Scientist: The target is a peptidase M48 domain-containing protein from an Acidobacteriota bacterium: MAAVMWVYWLLFGHFIPCQNYPDNHQIQLGRIRLIVDEFRTRVGIEERIDVAIVPDDRRLVSVCRSKDDKGVFLLSFDADFLSALDREELCAAVAHEFGHIWIFTHRPYLQTEALANRKALVLVSEQSLEKVYVKVSEFGGKQHDLSTIRAEGQERSHSRAALSPKGR

The starting design is a 63-residue minibinder: MTEEEFEQLLESLKDNWPESGFKSAAEAFADIKEFLEDLGIRLSPEQIGQLRAFIKRLAKASQ

Co-folded model of the target and the binder:
Amino acid sequence: MAAVMWVYWLLFGHFIPCQNYPDNHQIQLGRIRLIVDEFRTRVGIEERIDVAIVPDDRRLVSVCRSKDDKGVFLLSFDADFLSALDREELCAAVAHEFGHIWIFTHRPYLQTEALANRKALVLVSEQSLEKVYVKVSEFGGKQHDLSTIRAEGQERSHSRAALSPKGR
Amino acid sequence: MTEEEFEQLLESLKDNWPESGFKSAAEAFADIKEFLEDLGIRLSPEQIGQLRAFIKRLAKASQ
Repeated sequence: MAAVMWVYWLLFGHFIPCQNYPDNHQIQLGRIRLIVDEFRTRVGIEERIDVAIVPDDRRLVSVCRSKDDKGVFLLSFDADFLSALDREELCAAVAHEFGHIWIFTHRPYLQTEALANRKALVLVSEQSLEKVYVKVSEFGGKQHDLSTIRAEGQERSHSRAALSPKGR
Repeated sequence: MTEEEFEQLLESLKDNWPESGFKSAAEAFADIKEFLEDLGIRLSPEQIGQLRAFIKRLAKASQ
């Protein structure tokens, strides 16, 4: 048994070039894109949604609409934050941002965190949303509750550690 | 809808009014009502009255 596994290790170790392994970002991008595609079908969003994983983004997760092409959204994840999410939390984070995307595409464009979360509840459970908000608080070192997050309704659709919770 | 959420909704409506391009207060109320229904939000009769009055003020001010 051990000798056979050793031979396989030698053969496969030498024949598996490192460049054939996708990096961690490509696998995570693929996972996020699958979630996005499911959610866009369920809420009827036709706009293009590009996904990016970026280093050191204090917003943790955010979405914006392109100034040059209003048919394009960019969904961005902080790399470290993304690595800390389980699947339930990832789905909830994407669903929250989908709430903002839906609002961006529906007159009268009433962007608040509370309304984004109300739309997200079409896609994921309240427990999943609460779980991801706890993760945001733990990642940034501060507790956030749903009412505090709702009060931040003029910000872009993102969850982040509170750098200045006292102002809101 | 809670009073805090309703206040945030009214403020967001004010901020987004020019971009929305409503032709009349009636059009705005119908659109906003449909928007809230799509989100599963119900307003109290008092909140509906407050919303109507707020929309009329925004429509008048934007002339």

Where do they meet?

Colleague: At a target loop, His106 to Thr112, and the helices on either side. The binder's first helix lies along target Pro108, Tyr109 and Leu110. From its second helix, Phe35 and Leu39 reach target Trp102, while Glu27 and Asp31 form salt bridges with target Arg107. All structures and binding outcomes here are computed, not measured. Each variant is compared with the template, the best design so far.

Scientist: What comes of phenylalanine 22 to asparagine with glutamate 27 to glutamine?

Colleague: Predicted affinity holds level, so the template stays. In the binder's loop, Phe22 rests against target Arg107 and Pro108, whereas Asn22 only grazes the proline. Gln27 gives up the salt bridge to Arg107. New contacts elsewhere may offset these losses.

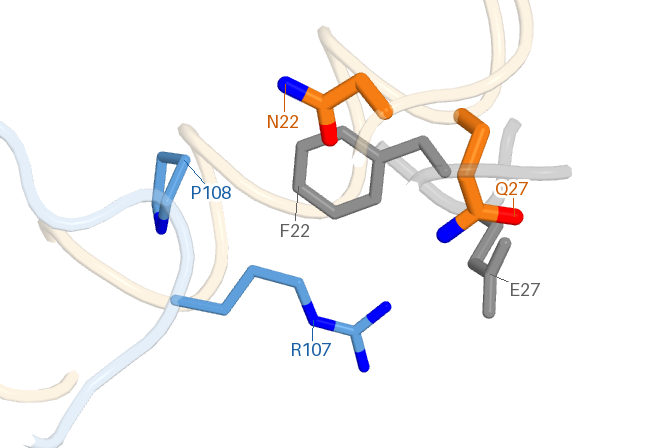
Phenylalanine 22 to asparagine and glutamate 27 to glutamine, with old side chains gray, new ones orange, and target Arg107 and Pro108 blue. Throughout, dashed lines are the polar contacts of just the one model drawn; a bond that most other predictions lack is treated as absent in the text.

Scientist: And serine 12 to alanine with serine 20 to alanine?

Colleague: This variant ranks higher and becomes the template. Both first-helix positions lose hydrogen bonds to the target loop, but Ala12 still meets target Leu110, and Ala20 meets Arg107 and Pro108. Alanine's preference for helices and nonpolar neighbors may explain the gain, though neither edit can be credited alone.

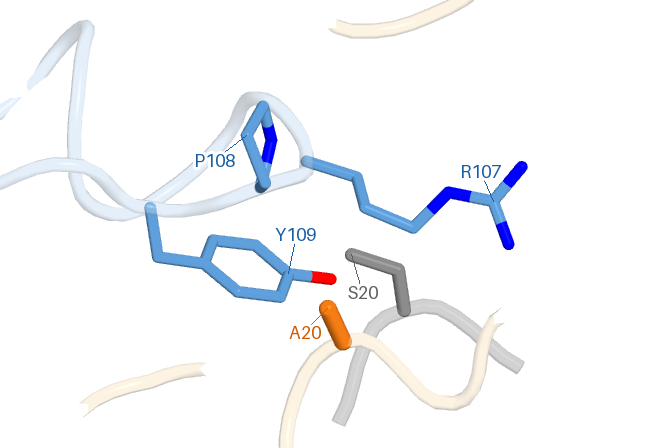
Serine 20 to alanine, beside target Arg107, Pro108 and Tyr109.

Scientist: How about leucine 9 to methionine?

Colleague: Predicted affinity rises, and the edit is carried forward. From the first helix, Leu9 touches target Leu110, while Met9 also reaches Leu115. The longer, flexible side chain probably covers this hydrophobic patch more fully.

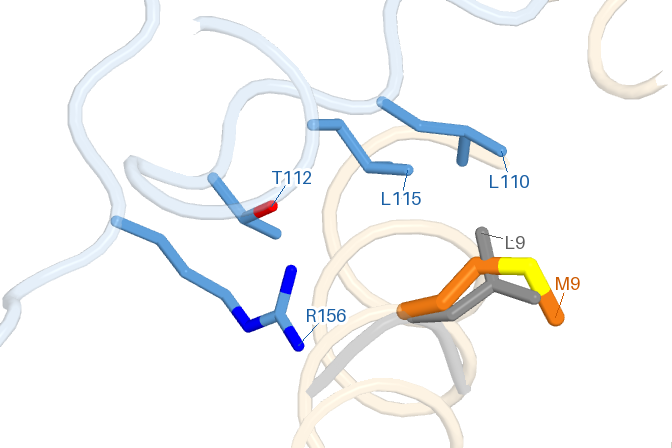
Leucine 9 to methionine near target Leu110, Thr112 and Leu115, with the old binder overlaid on the new pose.

Scientist: What about phenylalanine 35 to tyrosine with leucine 39 to asparagine?

Colleague: That is a far poorer predicted binder, and it is dropped. Phe35 nestles among target Trp102, Ile103, His106, Pro108 and Leu110; Tyr35 trades Ile103 and His106 for Arg107 and Leu115. Asn39 stays against target Trp102 and Leu115, but hydrogen-bonds to Lys119 where leucine packed. The binder shifts, and Glu5 and Asp31 lose their salt bridges. Added polarity may suit this greasy surface badly, but either edit could be responsible.

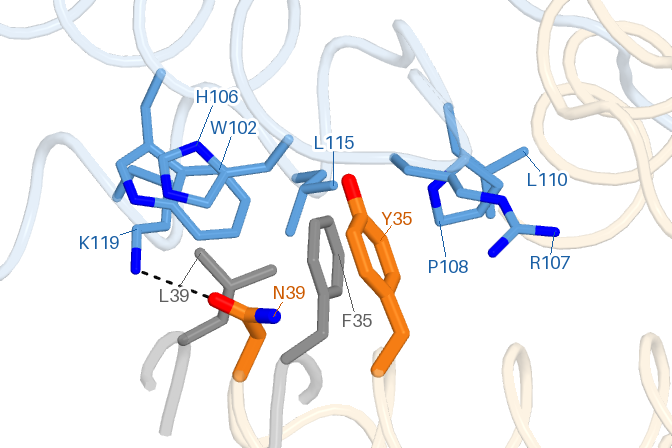
Phenylalanine 35 to tyrosine and leucine 39 to asparagine, among target Trp102, Pro108, Leu110, Leu115 and Lys119.

Scientist: Take aspartate 31 to serine with isoleucine 32 to valine.

Colleague: The calculation favors the pair, and both join the template. These second-helix side chains shrink and now only skim the target loop, giving up Asp31's salt bridge to Arg107 and Ile32's packing against Pro108. Meanwhile, binder Ala20 stops packing against Arg107, and its backbone and that of Gly21 hydrogen-bond to the arginine instead. Perhaps the extra room lets Arg107 settle against the binder's backbone.

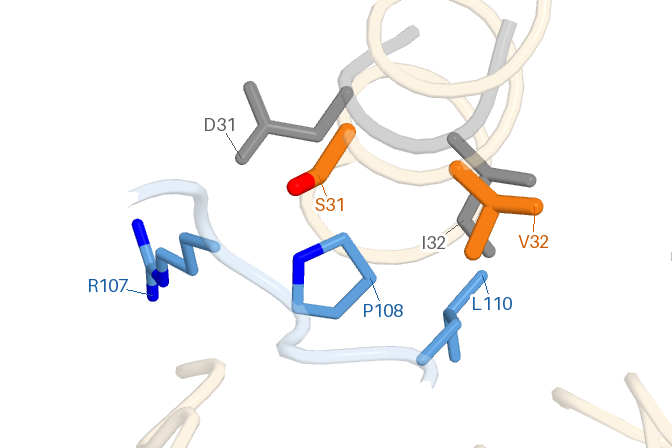
Aspartate 31 to serine and isoleucine 32 to valine, by target Arg107, Pro108 and Leu110.

Scientist: What does glutamate 5 to lysine with valine 32 to threonine do?

Colleague: The ranking hardly moves, and neither is kept. Early in the first helix, Lys5 still touches target Ala114 but loses glutamate's salt bridge to Arg118. That arginine hydrogen-bonds to the backbone of binder Leu39 and Gly40, possibly compensating. Thr32, like valine, makes only glancing contact.

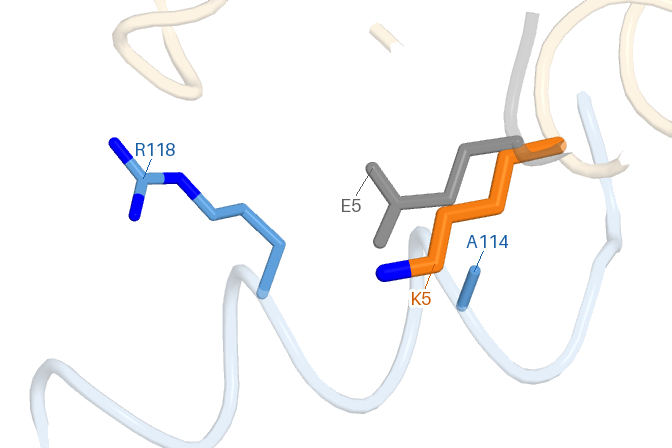
Glutamate 5 to lysine, with target Ala114 and Arg118.

Scientist: And methionine 9 to glutamine with phenylalanine 35 to leucine?

Colleague: Predicted affinity falls, so the template stands. Gln9 keeps target Leu115 and hydrogen-bonds to Thr112, but leaves Leu110. Leu35 holds target Trp102, Pro108 and Leu110 without reaching Ile103 or His106. Thinner nonpolar coverage is a plausible cause, at either position or both.

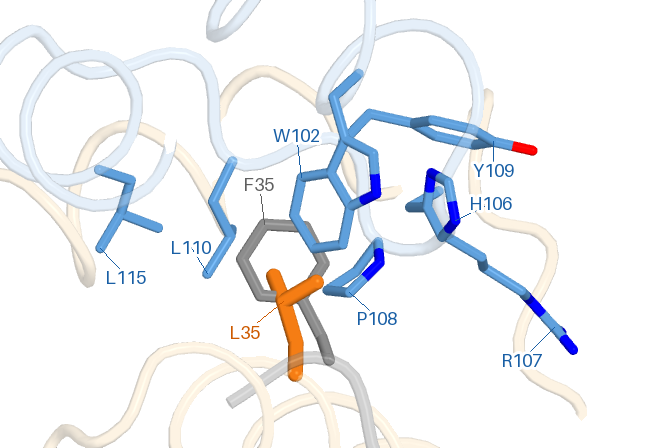
Phenylalanine 35 to leucine, among target Trp102, His106, Pro108 and Leu110.

Scientist: How does alanine 12 to proline with phenylalanine 35 to glutamate fare?

Colleague: It ranks far lower and is discarded. Pro12 adds target Gln111 and Thr112 to alanine's Leu110 contact, but Glu35 retains only Pro108 of the ring's partners. A carboxylate on a hydrophobic surface is likely costly, and proline may also distort the first helix.

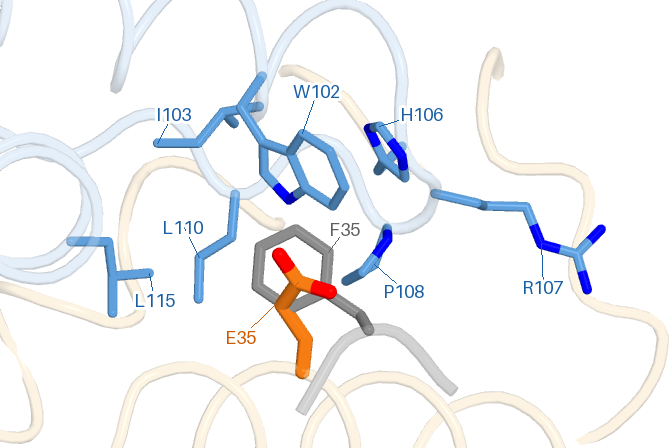
Phenylalanine 35 to glutamate, with target Trp102, Ile103, His106, Pro108 and Leu110.

Scientist: What about leucine 13 to glutamine?

Colleague: That edit alone is predicted to diminish binding greatly, and it is not kept. Leu13, on the first helix, lies against target Pro108 and Leu110. Gln13 leaves the proline and hydrogen-bonds to the backbone of target Gln111, while binder Met9 loses Leu110 and Glu5 loses its contacts. The new bond apparently cannot repay the disturbed packing.

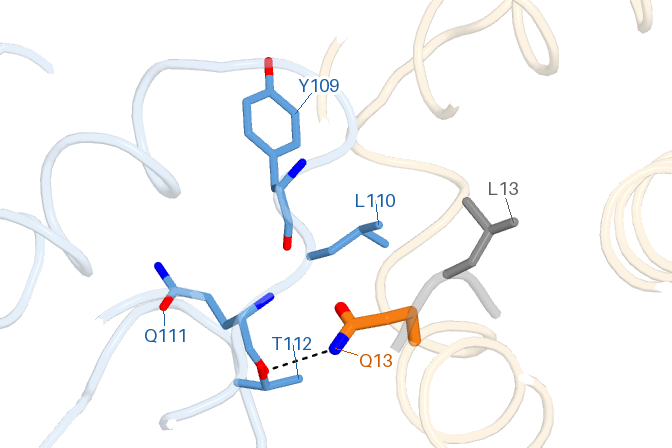
Leucine 13 to glutamine near target Leu110 and Gln111, with the old binder overlaid on the new pose.

Scientist: And glutamate 5 to leucine?

Colleague: Predicted affinity is about the same, leaving the template in place. Leu5 exchanges target Ala114 and the Arg118 salt bridge for contact with Leu115. Arg118 again finds the backbone of binder Leu39 and Gly40.

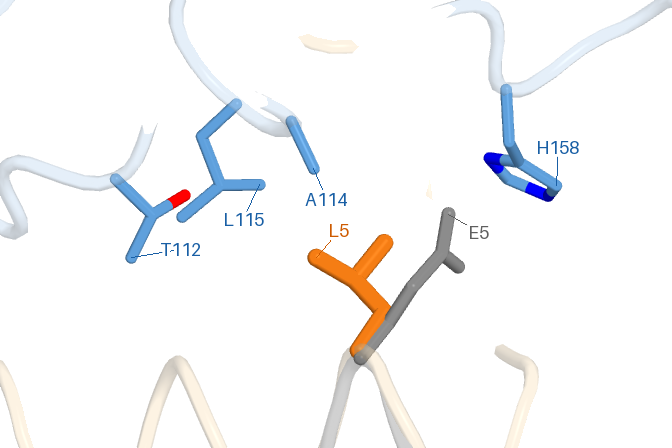
Glutamate 5 to leucine near target Ala114 and Leu115, with the old binder overlaid on the new pose.

Scientist: Glutamate 5 to proline?

Colleague: It ranks level, so glutamate stays. Pro5 keeps target Ala114, and the same backbone bonds to Arg118 replace the salt bridge. With lysine, leucine and proline all tolerated, that bridge looks dispensable.

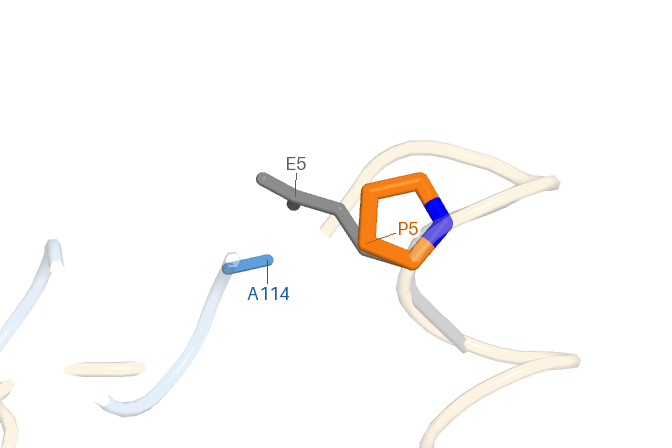
Glutamate 5 to proline beside target Ala114, with the old binder overlaid on the new pose.

Scientist: What happens with threonine 2 to serine and asparagine 16 to threonine?

Colleague: The calculation is indifferent, and the template is unchanged. Binder position 2 has no lasting target contact either way. On the first helix, Thr16 still leans on target Tyr109, while its hydrogen bond moves from the backbone of Tyr109 to that of Pro108, seemingly an even trade.

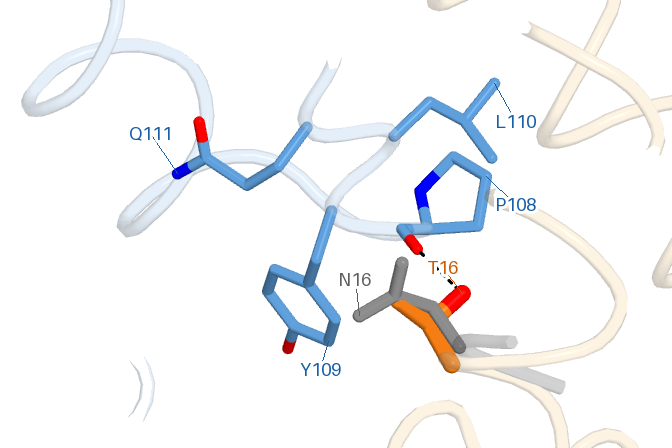
Asparagine 16 to threonine, by target Pro108, Tyr109, Leu110 and Gln111.

Scientist: How about aspartate 38 to arginine?

Colleague: Predicted binding is essentially unaltered, and aspartate remains. Either side chain lies against target Trp102 from the second helix, so charge seems to matter little here.

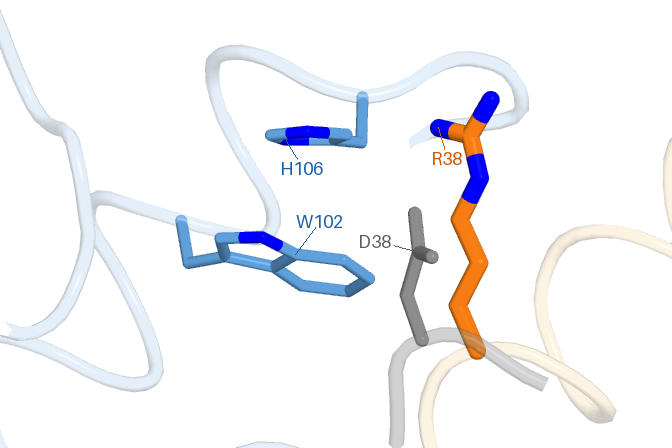
Aspartate 38 to arginine, beside target Trp102 and His106.

Scientist: And glutamine 8 to proline with leucine 13 to valine?

Colleague: This variant ranks alongside the template without replacing it. Binder position 8 scarcely meets the target before or after. Val13 loses target Pro108 but keeps Leu110, which binder Val32 now also packs against. Since glutamine 13 loses Pro108 too, staying nonpolar may matter more here than reaching the proline.

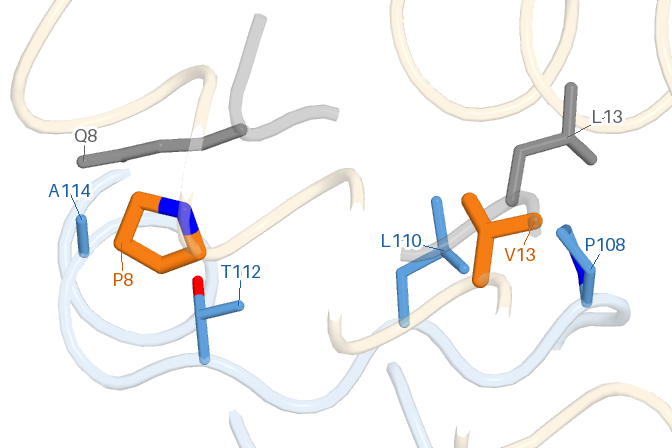
Leucine 13 to valine and glutamine 8 to proline, with target Pro108, Leu110, Thr112 and Ala114.

Scientist: What of phenylalanine 22 to isoleucine with phenylalanine 35 to tyrosine?

Colleague: The calculation strongly disfavors them, and both are dropped. Ile22 only brushes target Arg107 and Pro108, where phenylalanine packed. Tyr35 loses target Ile103, gains Arg107 and hydrogen-bonds to the backbone of Leu110. Both Tyr35 variants fare badly, hinting that the hydroxyl fits poorly, though neither isolates it.

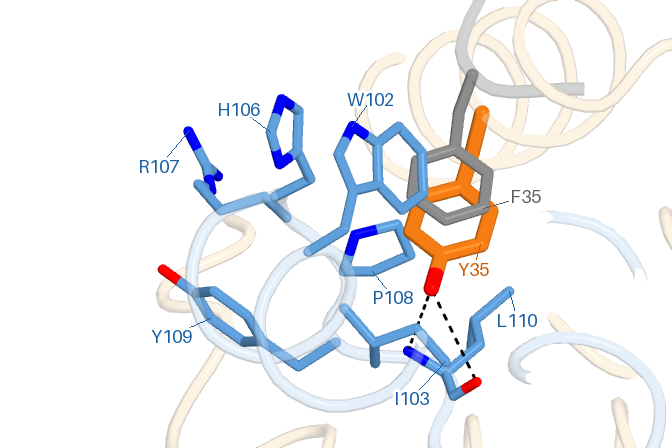
Phenylalanine 35 to tyrosine, among target Trp102, Ile103, His106, Arg107, Pro108 and Leu110.

Scientist: And phenylalanine 35 to arginine?

Colleague: Predicted affinity stays roughly even, and Phe35 is retained. Arg35 loses target Ile103 and Leu110, keeps Trp102, His106 and Pro108, and hydrogen-bonds to the backbone of Arg107. Its long chain and flat tip may partly stand in for the ring, but the contacts do not explain why it fares so much better than the tyrosine variants.

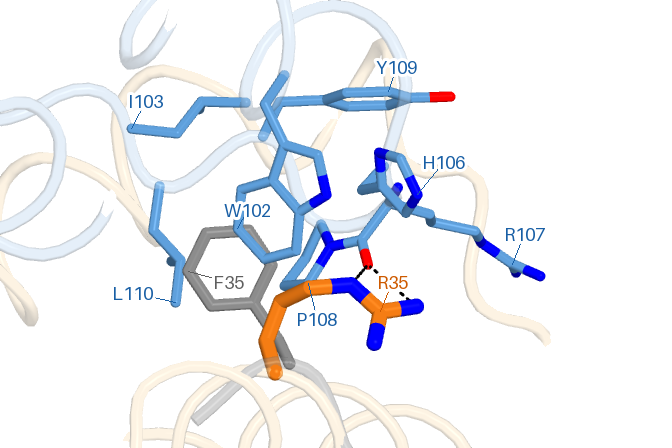
Phenylalanine 35 to arginine, with target Trp102, Ile103, His106, Arg107, Pro108 and Leu110.

Scientist: What about asparagine 16 to serine with glutamate 19 to arginine?

Colleague: It is a comparable predicted binder, so the template holds. Both first-helix positions stay against target Tyr109, and Ser16, like threonine, moves its hydrogen bond to the backbone of Pro108. Position 19 appears to accept either charge.

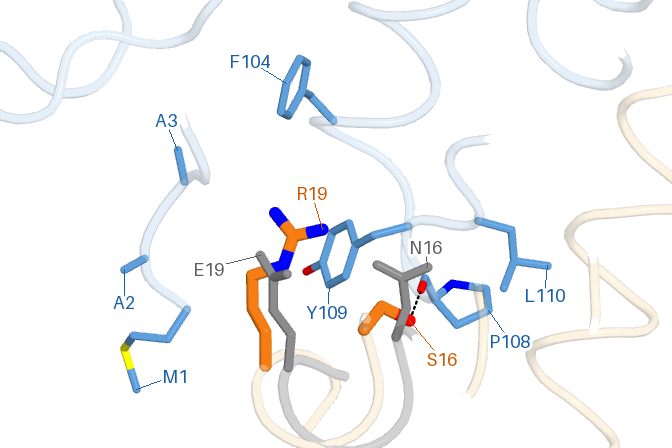
Glutamate 19 to arginine and asparagine 16 to serine, near target Pro108, Tyr109 and Leu110.

Scientist: And phenylalanine 22 to leucine?

Colleague: The ranking is much the same, and the edit is not adopted. Leu22 only skims target Arg107 and Pro108, and binder Gly21 loses its backbone bond to Arg107. As the asparagine variant also suggests, the ring's packing seems to contribute little.

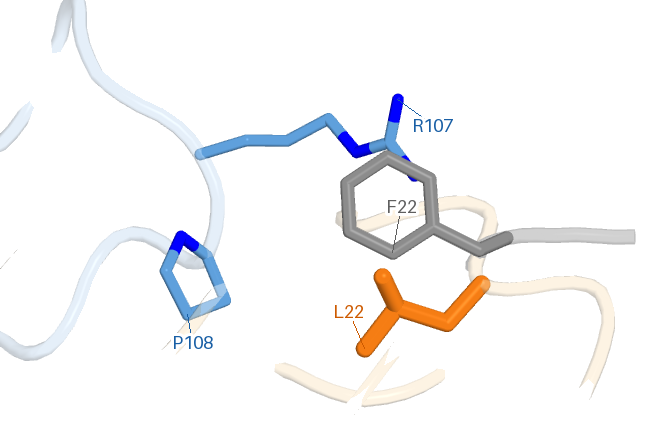
Phenylalanine 22 to leucine, beside target Arg107 and Pro108.

Scientist: Which design is best overall?

Colleague: The template carrying leucine 9 to methionine, serine 12 to alanine, serine 20 to alanine, aspartate 31 to serine and isoleucine 32 to valine. It ranks far higher than the start, and its interface is predicted with confidence. Its sequence is: MTEEEFEQMLEALKDNWPEAGFKSAAEAFASVKEFLEDLGIRLSPEQIGQLRAFIKRLAKASQ

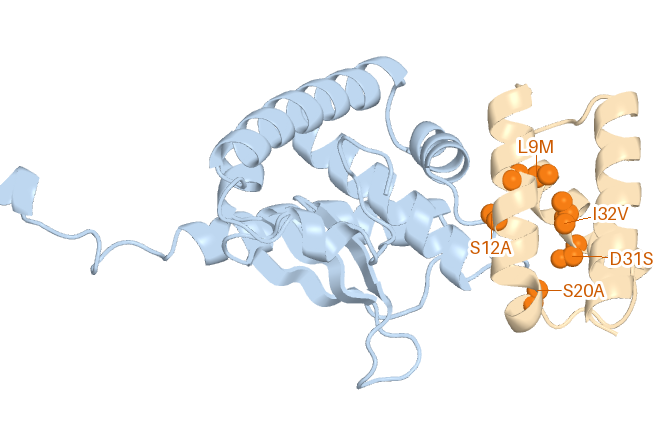
The whole final complex, with the target pale blue, the binder pale orange and side chains that differ from the start as orange spheres.

Scientist: So what does this target want from a binder?

Colleague: The predictions favor nonpolar cover over target Trp102, Pro108, Leu110 and Leu115. On the binder, that means methionine at 9 to span both leucines, an aliphatic residue such as leucine or valine at 13, and phenylalanine at 35, where arginine is also tolerated. Leucine at 39 looks worth keeping, though it is never edited alone.

Around the target loop, they favor small side chains: alanines at binder positions 12 and 20, and serine 31 with valine 32, each supported only as a pair. In that arrangement, the binder's backbone holds target Arg107. A small polar residue at 16 can bond to the target's backbone, while binder positions 5, 19, 22, 27 and 38 allow some latitude.

The predictions argue most directly against glutamine at 13. They also disfavor the variants with tyrosine, glutamate or leucine at 35, whose accompanying edits, including asparagine 39, proline 12 and glutamine 9, may share the blame. At binder positions 9, 13 and 39, avoid trading a hydrophobic side chain for a hydrogen bond: every variant that does so ranks lower.